The binder covers a stretch of β-strands and flanking loops on a DUF3426 domain-containing protein from Xanthomonadaceae, a surface that mixes hydrophobic side chains, charged groups and exposed backbone. The binder is an antibody Fv. All structures and binding effects here are computed, not measured.

Target: MLQLMLADRARLAKDPDWRPRLETVCGVLRCTLPPWHEPAAFRVTSREVQPHPTAPGALLVTTSFRNDARWPQAWPLMEVALLDLDGQALGLRRFEPAAYLGSPPVSPLIAPGQSVIATLEILDPGKRAVAFTFDFH

Starting design: VH: QVQLQQPGTELVKPGASVKLSCKASGYTFTSYGMHWVKQRPGQGLEWIGHIIPGKDVANYNEKFKRMATLTVDKSSSTAYMQLSSLTSEDSAVYYCAREREYSFGVPAYWGQGTSVTVSS VL: EIQMTQTTSSLSASLGDRVTISCRASQDIDSYLNWYQQKPDGTVKLLIYYASKLQSGVPSRFSGSGSGTDYSLTISNLEQEDIATYFCQQIGGSPLTFGGGTKLEIK

In silico complex, binder last:
Amino acid sequence: MLQLMLADRARLAKDPDWRPRLETVCGVLRCTLPPWHEPAAFRVTSREVQPHPTAPGALLVTTSFRNDARWPQAWPLMEVALLDLDGQALGLRRFEPAAYLGSPPVSPLIAPGQSVIATLEILDPGKRAVAFTFDFH
Amino acid sequence: QVQLQQPGTELVKPGASVKLSCKASGYTFTSYGMHWVKQRPGQGLEWIGHIIPGKDVANYNEKFKRMATLTVDKSSSTAYMQLSSLTSEDSAVYYCAREREYSFGVPAYWGQGTSVTVSS
Amino acid sequence: EIQMTQTTSSLSASLGDRVTISCRASQDIDSYLNWYQQKPDGTVKLLIYYASKLQSGVPSRFSGSGSGTDYSLTISNLEQEDIATYFCQQIGGSPLTFGGGTKLEIK
Repeated sequence: MLQLMLADRARLAKDPDWRPRLETVCGVLRCTLPPWHEPAAFRVTSREVQPHPTAPGALLVTTSFRNDARWPQAWPLMEVALLDLDGQALGLRRFEPAAYLGSPPVSPLIAPGQSVIATLEILDPGKRAVAFTFDFH
Repeated sequence: QVQLQQPGTELVKPGASVKLSCKASGYTFTSYGMHWVKQRPGQGLEWIGHIIPGKDVANYNEKFKRMATLTVDKSSSTAYMQLSSLTSEDSAVYYCAREREYSFGVPAYWGQGTSVTVSS
Repeated sequence: EIQMTQTTSSLSASLGDRVTISCRASQDIDSYLNWYQQKPDGTVKLLIYYASKLQSGVPSRFSGSGSGTDYSLTISNLEQEDIATYFCQQIGGSPLTFGGGTKLEIK
């Protein structure tokens, strides 16, 4: 019974009702579980887009976000999308953690409640873009 | 390493349609936009449009809106352009190009192009 | 739509020369201009973006300048591998548009 539960632990660890039990069992048996995956639980807590102080034609995009999940999560791809006046997408980019952190992350996971400051230098898209949107994957 | 694989040639009859493919590799397909560009023999380049695979949205040059349709298959990391009701003026090389990393709207990495010949 | 004009369609120069290729926009494009190289085999590369920024992996003998409506690409110390056609492109307005190209040949 326990051996079957451990054999299926990767699937069961995706279930929030099962995961606390599996974490308890793996704490005793020293087995591992895959990281929790809930990109929708990353919450943007602040954002600022301003002209880059030293790079001509560039924008400095500064975003703070927090892991609001119950469990530690892997570092997400950060999505930045541009919208025009009509709300149509003009462009999209998904950035790896090394890009928005400036270096590879020092830890493999973001703890629950941990806040992160993300910074990107991007070329100013000009007057056609009226909004930036942010999402995580 | 970013690579965009396009078939070398396509032969089509006037009035027919063709679906050109652009298979992407070496990067996350849904993270970047894809542009399509036409070049007639001995002539300049014309922008057809671009598609944003992450949002499944396409934007077109008005000149090509009636004949070109941009789509993607995310599972195969392939962008498609369908050209319909072809005439001899549509004989050209057609390129796909992926956007630059920290810029929007800059086609930076180009495929080798597909030569489309519309035979009479 | 914004029209891009490269008045010189063909240009010959000697190895080691400094070559300047001009591009003019029909309206102010606020430095939203790219330069591309197309080799005779059809291979296209981005050289310059935002009028003057050098794309990664492009030799420093390529440079871009200009503002408003008038832009140029300069190749210093011309090499045999620089035989190509050069296109400007604007991204300041939709649709994106290209210049007619300037074919560069070595004497």

Binder residues carry VH or VL and are numbered sequentially along each chain; residues without a chain label belong to the target. Each trial edits the baseline, the best design so far.

## Trial 1

VH Gly33 in CDR-H1 grazes Leu92 and Arg93, while VH Glu101 in CDR-H3 hydrogen-bonds to Arg93 through its own backbone. Is VH Gly33Asn with VH Glu101His a gain or a loss for binding?

Prediction: Seemingly a gain, and both edits enter the baseline. The asparagine lies against Gly91 and hydrogen-bonds to the Leu92 backbone, while the histidine keeps its bond and reaches Phe95. VH His50 also gains a bond to the Leu90 backbone, and VH Phe104 meets Ile122. Either edit could be responsible.

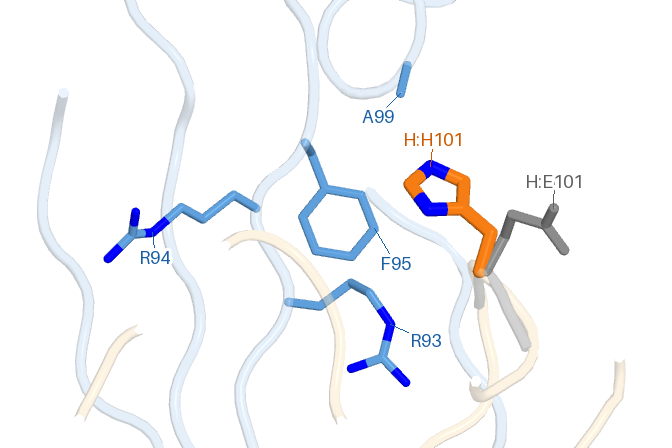
VH Glu101His near Arg93 and Phe95, with the old side chain gray, the new one orange and target residues blue. Here and below, any dashes link polar atoms that lie close in one sampled model; a bond that most other predictions lack is treated as absent in the text.

## Trial 2

VH Phe104 in CDR-H3 rests against Leu82, Gly91, Leu92, Arg93 and Ile122. VL Tyr32 in CDR-L1 covers the Asp124–Gly126 loop and hydrogen-bonds to its backbone. How do VH Phe104Leu and VL Tyr32Trp affect the bound state?

Prediction: It is destabilised. Leucine shifts toward Leu123 and Asp124, leaving Gly91–Arg93, and tryptophan packs without the loop hydrogen bonds. Either loss may matter.

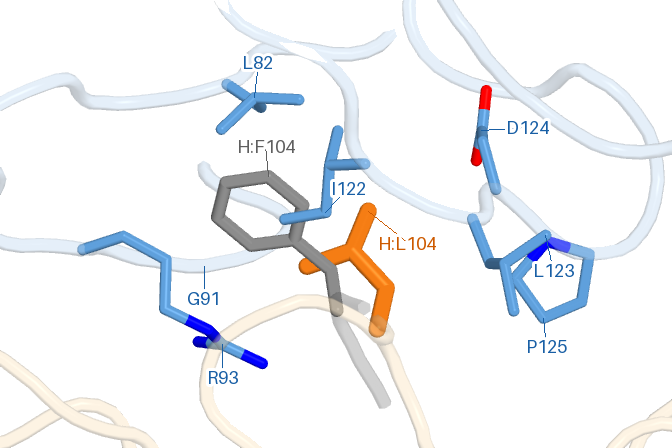
VH Phe104Leu among Leu82, Arg93 and Ile122.

## Trial 3

VL Lys53 in CDR-L2 hydrogen-bonds to the Pro56 backbone. Does the VL Lys53Leu variant bind more tightly than the baseline?

Prediction: No, about as tightly, so the baseline stands. Leucine only brushes Pro56, suggesting that this bond contributes little.

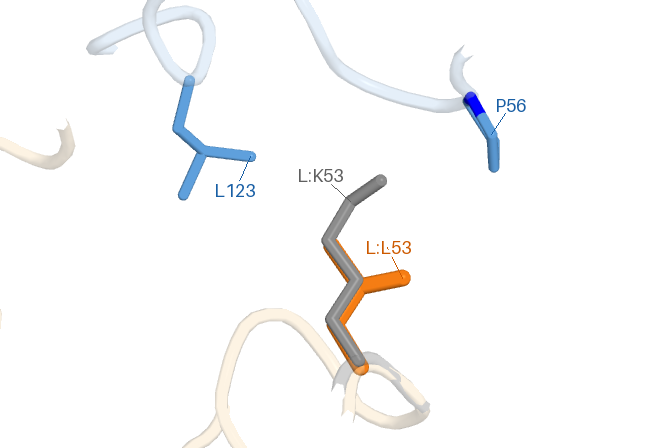
VL Lys53Leu beside Pro56 and Leu123.

## Trial 4

VH Phe104 sits against Leu82, Gly91–Arg93 and Ile122, and VL Tyr50 in CDR-L2 against Gly57 and Leu123. What do VH Phe104Glu and VL Tyr50Ser do to affinity?

Prediction: They lower it sharply. No reliable bound arrangement emerges, so the new contacts are unknown. Removing two rings and placing a charge on a hydrophobic patch is plausibly costly.

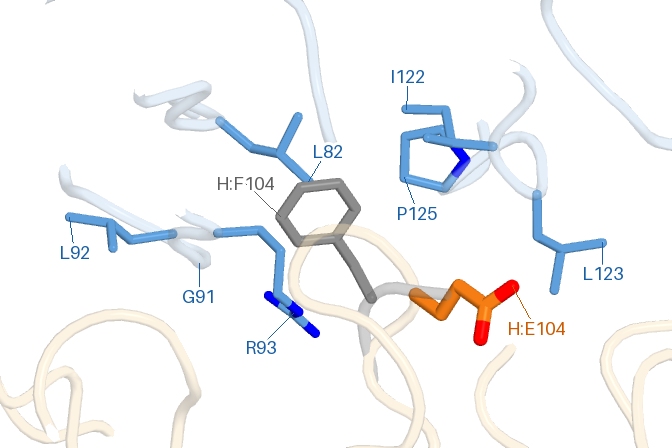
VH Phe104Glu, laid onto the baseline's pose, near Leu82 and Ile122.

## Trial 5

VH Ser103 in CDR-H3 touches Leu123, and its backbone bonds to Arg93. VL Tyr32 holds the Asp124–Gly126 loop. Would you call VH Ser103Asp with VL Tyr32Val a gain or a loss?

Prediction: Seemingly a large loss. Aspartate keeps serine's contacts, but valine makes no lasting contact and VL Lys53 loses its bond. Releasing the loop may hurt, though the aspartate could too.

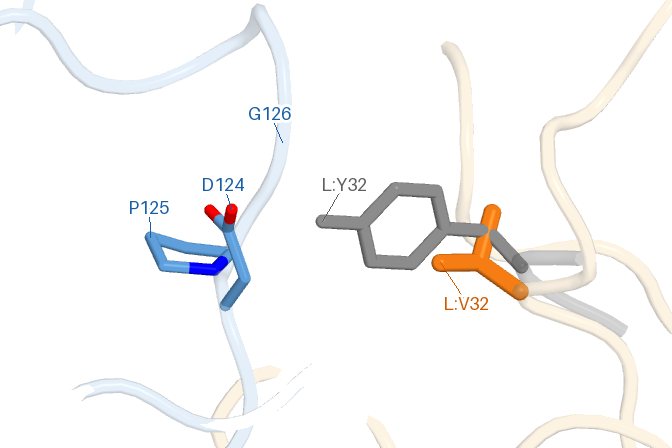
VL Tyr32Val beside Asp124, Pro125 and Gly126.

## Trial 6

VH His101 touches Phe95 and bonds through its backbone to Arg93. How does the reversion VH His101Glu affect the bound state?

Prediction: It is essentially unaltered, and histidine stays. Glutamate keeps the backbone bond without the Phe95 contact. This points to VH Gly33Asn as the source of the first trial's gain.

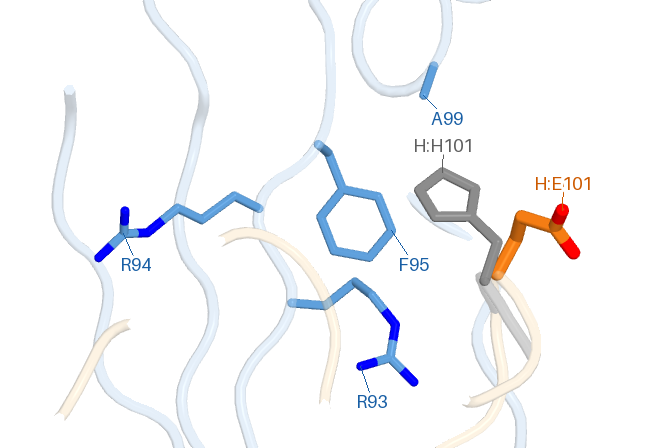
VH His101Glu near Arg93 and Phe95.

## Trial 7

In CDR-H2, VH His50 bonds to the Leu90 backbone and VH Gly54 skims Leu92 and Arg94. Do VH His50Leu and VH Gly54Thr make binding tighter?

Prediction: No, much weaker. Leucine cannot make the hydrogen bond, and threonine adds no packing. The VH Thr30 bond to Arg94 and the VH Lys55 salt bridge to Glu79 also vanish, suggesting displaced binder loops.

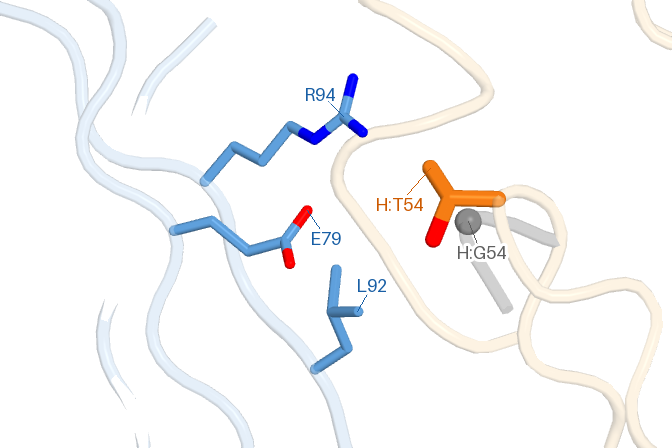
VH Gly54Thr near Glu79, Leu92 and Arg94.

## Trial 8

VH Lys55 in CDR-H2 pairs with Glu79 and lies against Leu92, while VL Tyr32 bonds to the Asp124 and Gly126 backbone. What do VH Lys55Asn and VL Tyr32Lys do to affinity?

Prediction: They lower it greatly. Asparagine loses the salt bridge, and the new lysine merely touches Asp124. Polar anchors disappear at two separate sites, and either could explain the drop.

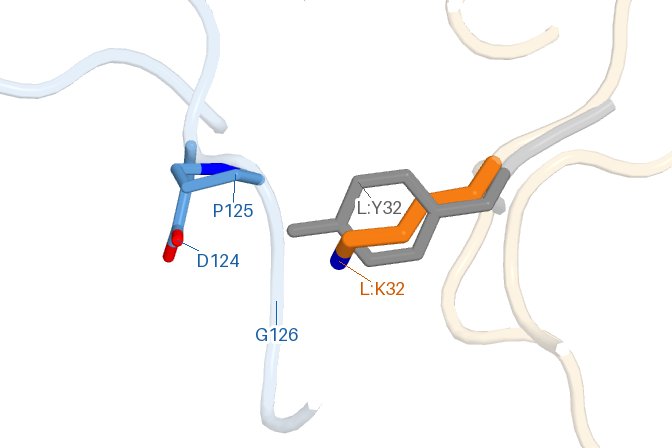
VL Tyr32Lys beside Asp124, Pro125 and Gly126.

## Trial 9

VH Asn33 touches Gly91 and bonds to the Leu92 backbone. VH Asn59 in CDR-H2 bonds to Gln88 and the Ala89 backbone. Does binding gain or lose from VH Asn33Gly with VH Asn59Ile?

Prediction: Seemingly it loses heavily. Glycine scarcely reaches Arg93, and isoleucine rests on Gln88 and Leu90. That packing apparently cannot replace the hydrogen bonds of the two amides.

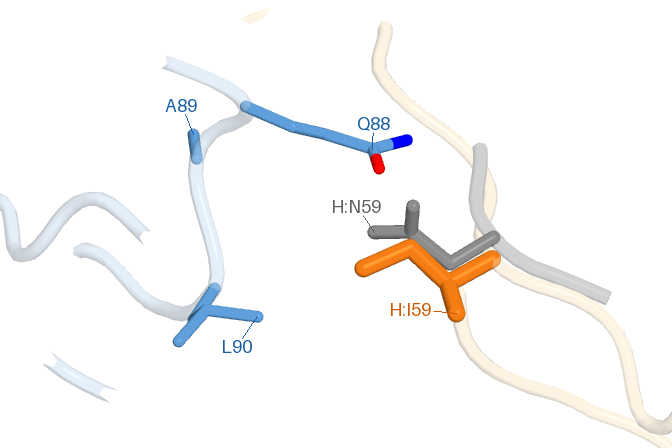
VH Asn59Ile beside Gln88, Ala89 and Leu90.

## Trial 10

VH Gly54 lightly touches Leu92 and Arg94, as VL Gly92 in CDR-L3 does Arg128. What is the impact of VH Gly54Ala and VL Gly92Leu on the bound state?

Prediction: It is about unaltered, and neither edit is kept. Alanine settles against the target's Leu92, while the new leucine hardly meets Arg128. Both seem tolerated without adding much.

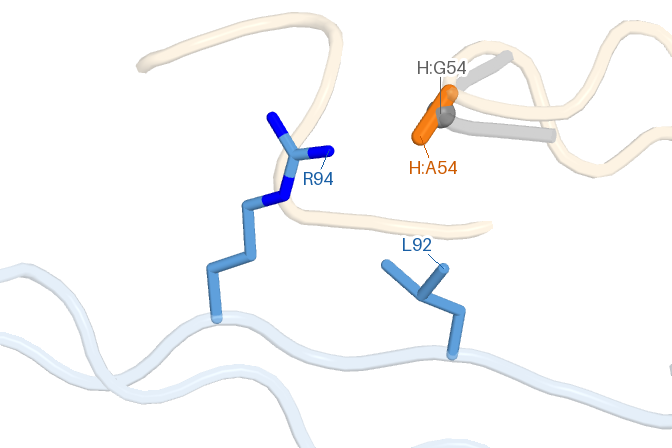
VH Gly54Ala near Leu92 and Arg94.

## Trial 11

VH Arg100 in CDR-H3 bonds through its backbone to Arg93, and VL Tyr32 bonds to the Asp124–Gly126 loop. Is binding tighter with VH Arg100Lys and VL Tyr32Phe?

Prediction: No, far weaker. Lysine keeps the backbone bond, and phenylalanine keeps the loop packing but loses the hydrogen bonds. The missing hydroxyl is the likeliest cause, although the pair does not isolate it.

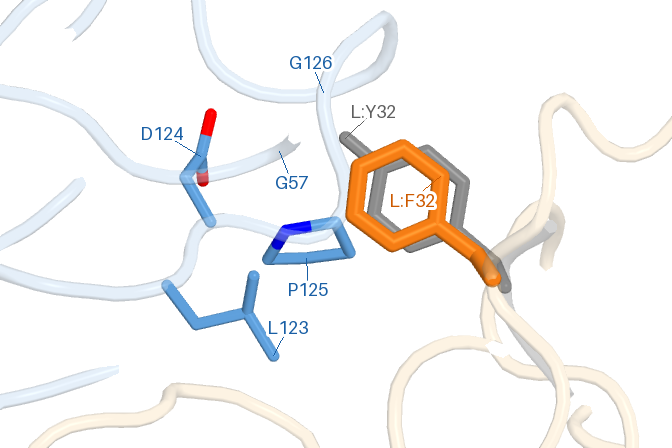
VL Tyr32Phe beside Asp124, Pro125 and Gly126.

## Trial 12

VH Gly54 sits just within reach of Leu92 and Arg94. What does VH Gly54Val alone do to affinity?

Prediction: It lowers it. Valine packs against both, but VH Thr30, VH Lys55 and VH Asn59 lose their links to Arg94, Glu79 and Gln88, respectively. The threonine variant also lost the first two, so β-branching probably crowds a space where alanine fits.

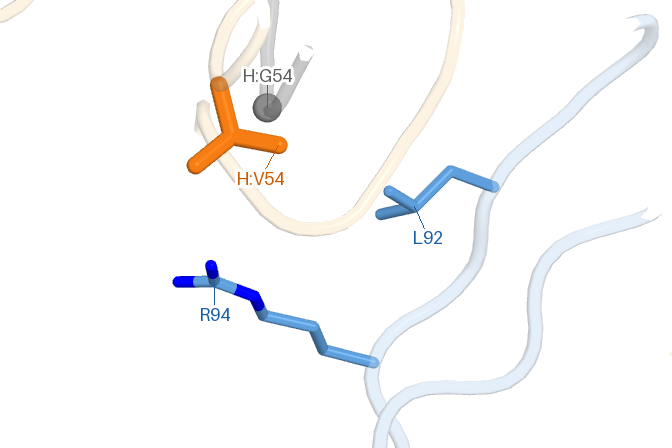
VH Gly54Val near Leu92 and Arg94.

## Trial 13

VH Ser103 contacts Leu123 and, through its backbone, Arg93. Is VH Ser103Asn a gain or a loss?

Prediction: Seemingly a large loss. Asparagine keeps both contacts, and only the packing of VH Phe104 against Ile122 disappears, which hardly explains so large an effect. The position may need a small residue, in which case aspartate could also have hurt in trial 5.

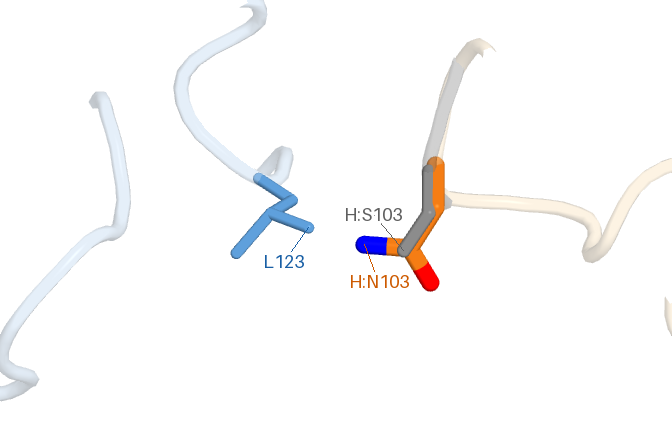
VH Ser103Asn beside Leu123.

## Trial 14

VH Asn59 bonds to Gln88 and the Ala89 backbone, and VL Tyr50 covers Gly57 and Leu123. How does the bound state respond to VH Asn59Gln with VL Tyr50Ser?

Prediction: It is strongly destabilised. Glutamine keeps only the Ala89 bond, and serine just grazes Leu123. New contacts elsewhere, including a salt bridge from VL Asp30 to Lys127, apparently cannot compensate.

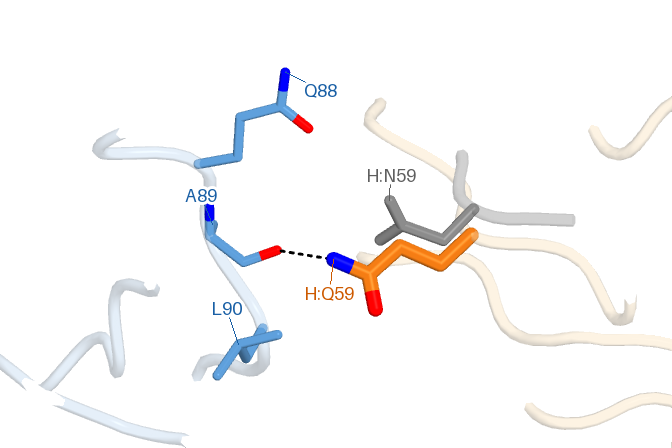
VH Asn59Gln beside Gln88, Ala89 and Leu90.

## Trial 15

VH Tyr32 in CDR-H1 leans on Arg93. VH Tyr102 in CDR-H3 touches Phe95 and pairs backbone to backbone with Leu123. Do VH Tyr32Val and VH Tyr102Lys tighten binding?

Prediction: No, they weaken it greatly. Valine still meets Arg93, while lysine keeps the backbone bond but leaves Phe95. Lost aromatic packing, or added positive charge near Arg93, may be responsible.

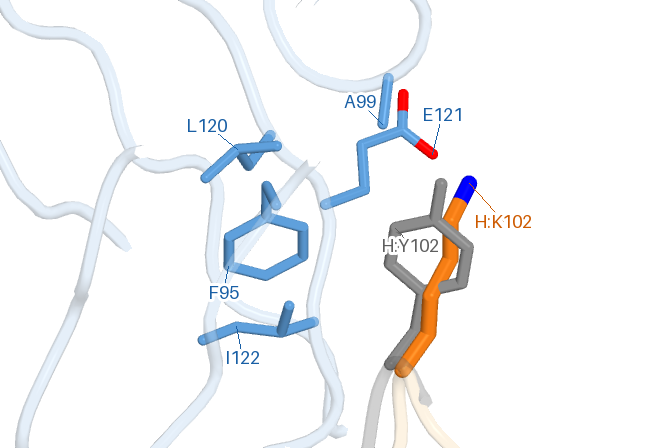
VH Tyr102Lys near Phe95, Ala99 and Ile122.

## Trial 16

VH Asn33 lies against Gly91 and bonds to the Leu92 backbone. What does VH Asn33Asp do to affinity?

Prediction: It raises it, and the edit joins the baseline. Aspartate makes the same contacts, so these do not explain the gain. Its negative charge may complement nearby Arg93 while its shape preserves the fit.

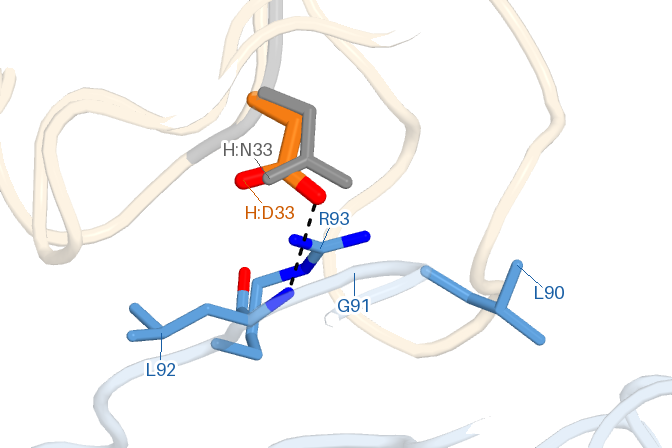
VH Asn33Asp beside Gly91, Leu92 and Arg93.

## Trial 17

VH Glu99 in CDR-H3 forms a salt bridge with Arg93. Is VH Glu99Trp a gain or a loss for binding?

Prediction: Seemingly a severe loss, with no dependable placement of the binder. Tryptophan removes the charge pairing and is probably too bulky for this site.

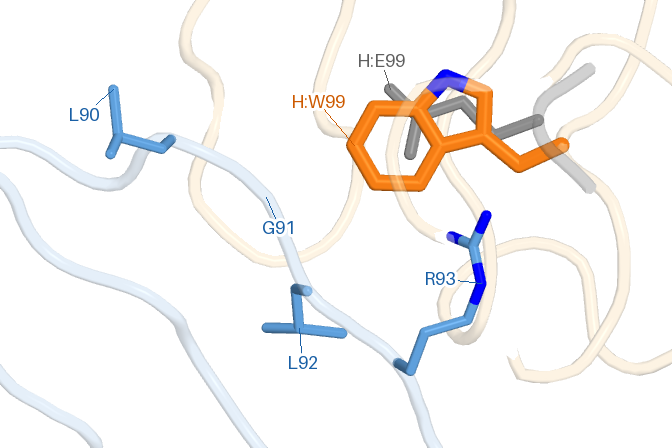
VH Glu99Trp near Leu90, Gly91, Leu92 and Arg93.

## What this target wants

The best design carries VH Gly33Asp and VH Glu101His, and is predicted to bind far better than the starting design.

Final design: VH: QVQLQQPGTELVKPGASVKLSCKASGYTFTSYDMHWVKQRPGQGLEWIGHIIPGKDVANYNEKFKRMATLTVDKSSSTAYMQLSSLTSEDSAVYYCARERHYSFGVPAYWGQGTSVTVSS VL: EIQMTQTTSSLSASLGDRVTISCRASQDIDSYLNWYQQKPDGTVKLLIYYASKLQSGVPSRFSGSGSGTDYSLTISNLEQEDIATYFCQQIGGSPLTFGGGTKLEIK

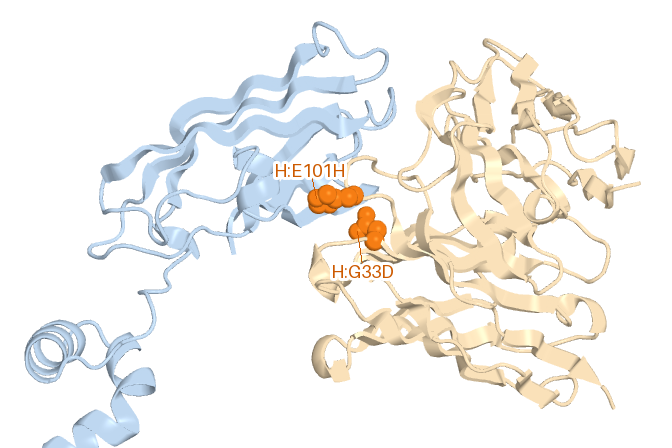
The final complex, with the target pale blue, the binder pale orange and side chains that differ from the start as orange spheres.

The predictions favor a binder that hydrogen-bonds along the target's Leu90–Arg94 strand and places acidic side chains near Arg93, namely VH Asp33 and VH Glu99. They also favor small residues at two positions: serine at VH 103, and glycine or alanine at VH 54.

Paired edits suggest, less certainly, keeping aromatic rings at VH Phe104, VH Tyr102 and VL Tyr50 for hydrophobic packing, and both the ring and hydroxyl of VL Tyr32 for the Asp124–Gly126 loop. The same caution applies to the polar links from VH His50, VH Lys55 and VH Asn59. VH 101, VL 53 and VL 92 tolerate the replacements tried.

The changes to avoid are β-branching at VH 54, enlarging VH 103, replacing the acid at VH 99 with bulk, and trading central hydrogen bonds for packing alone.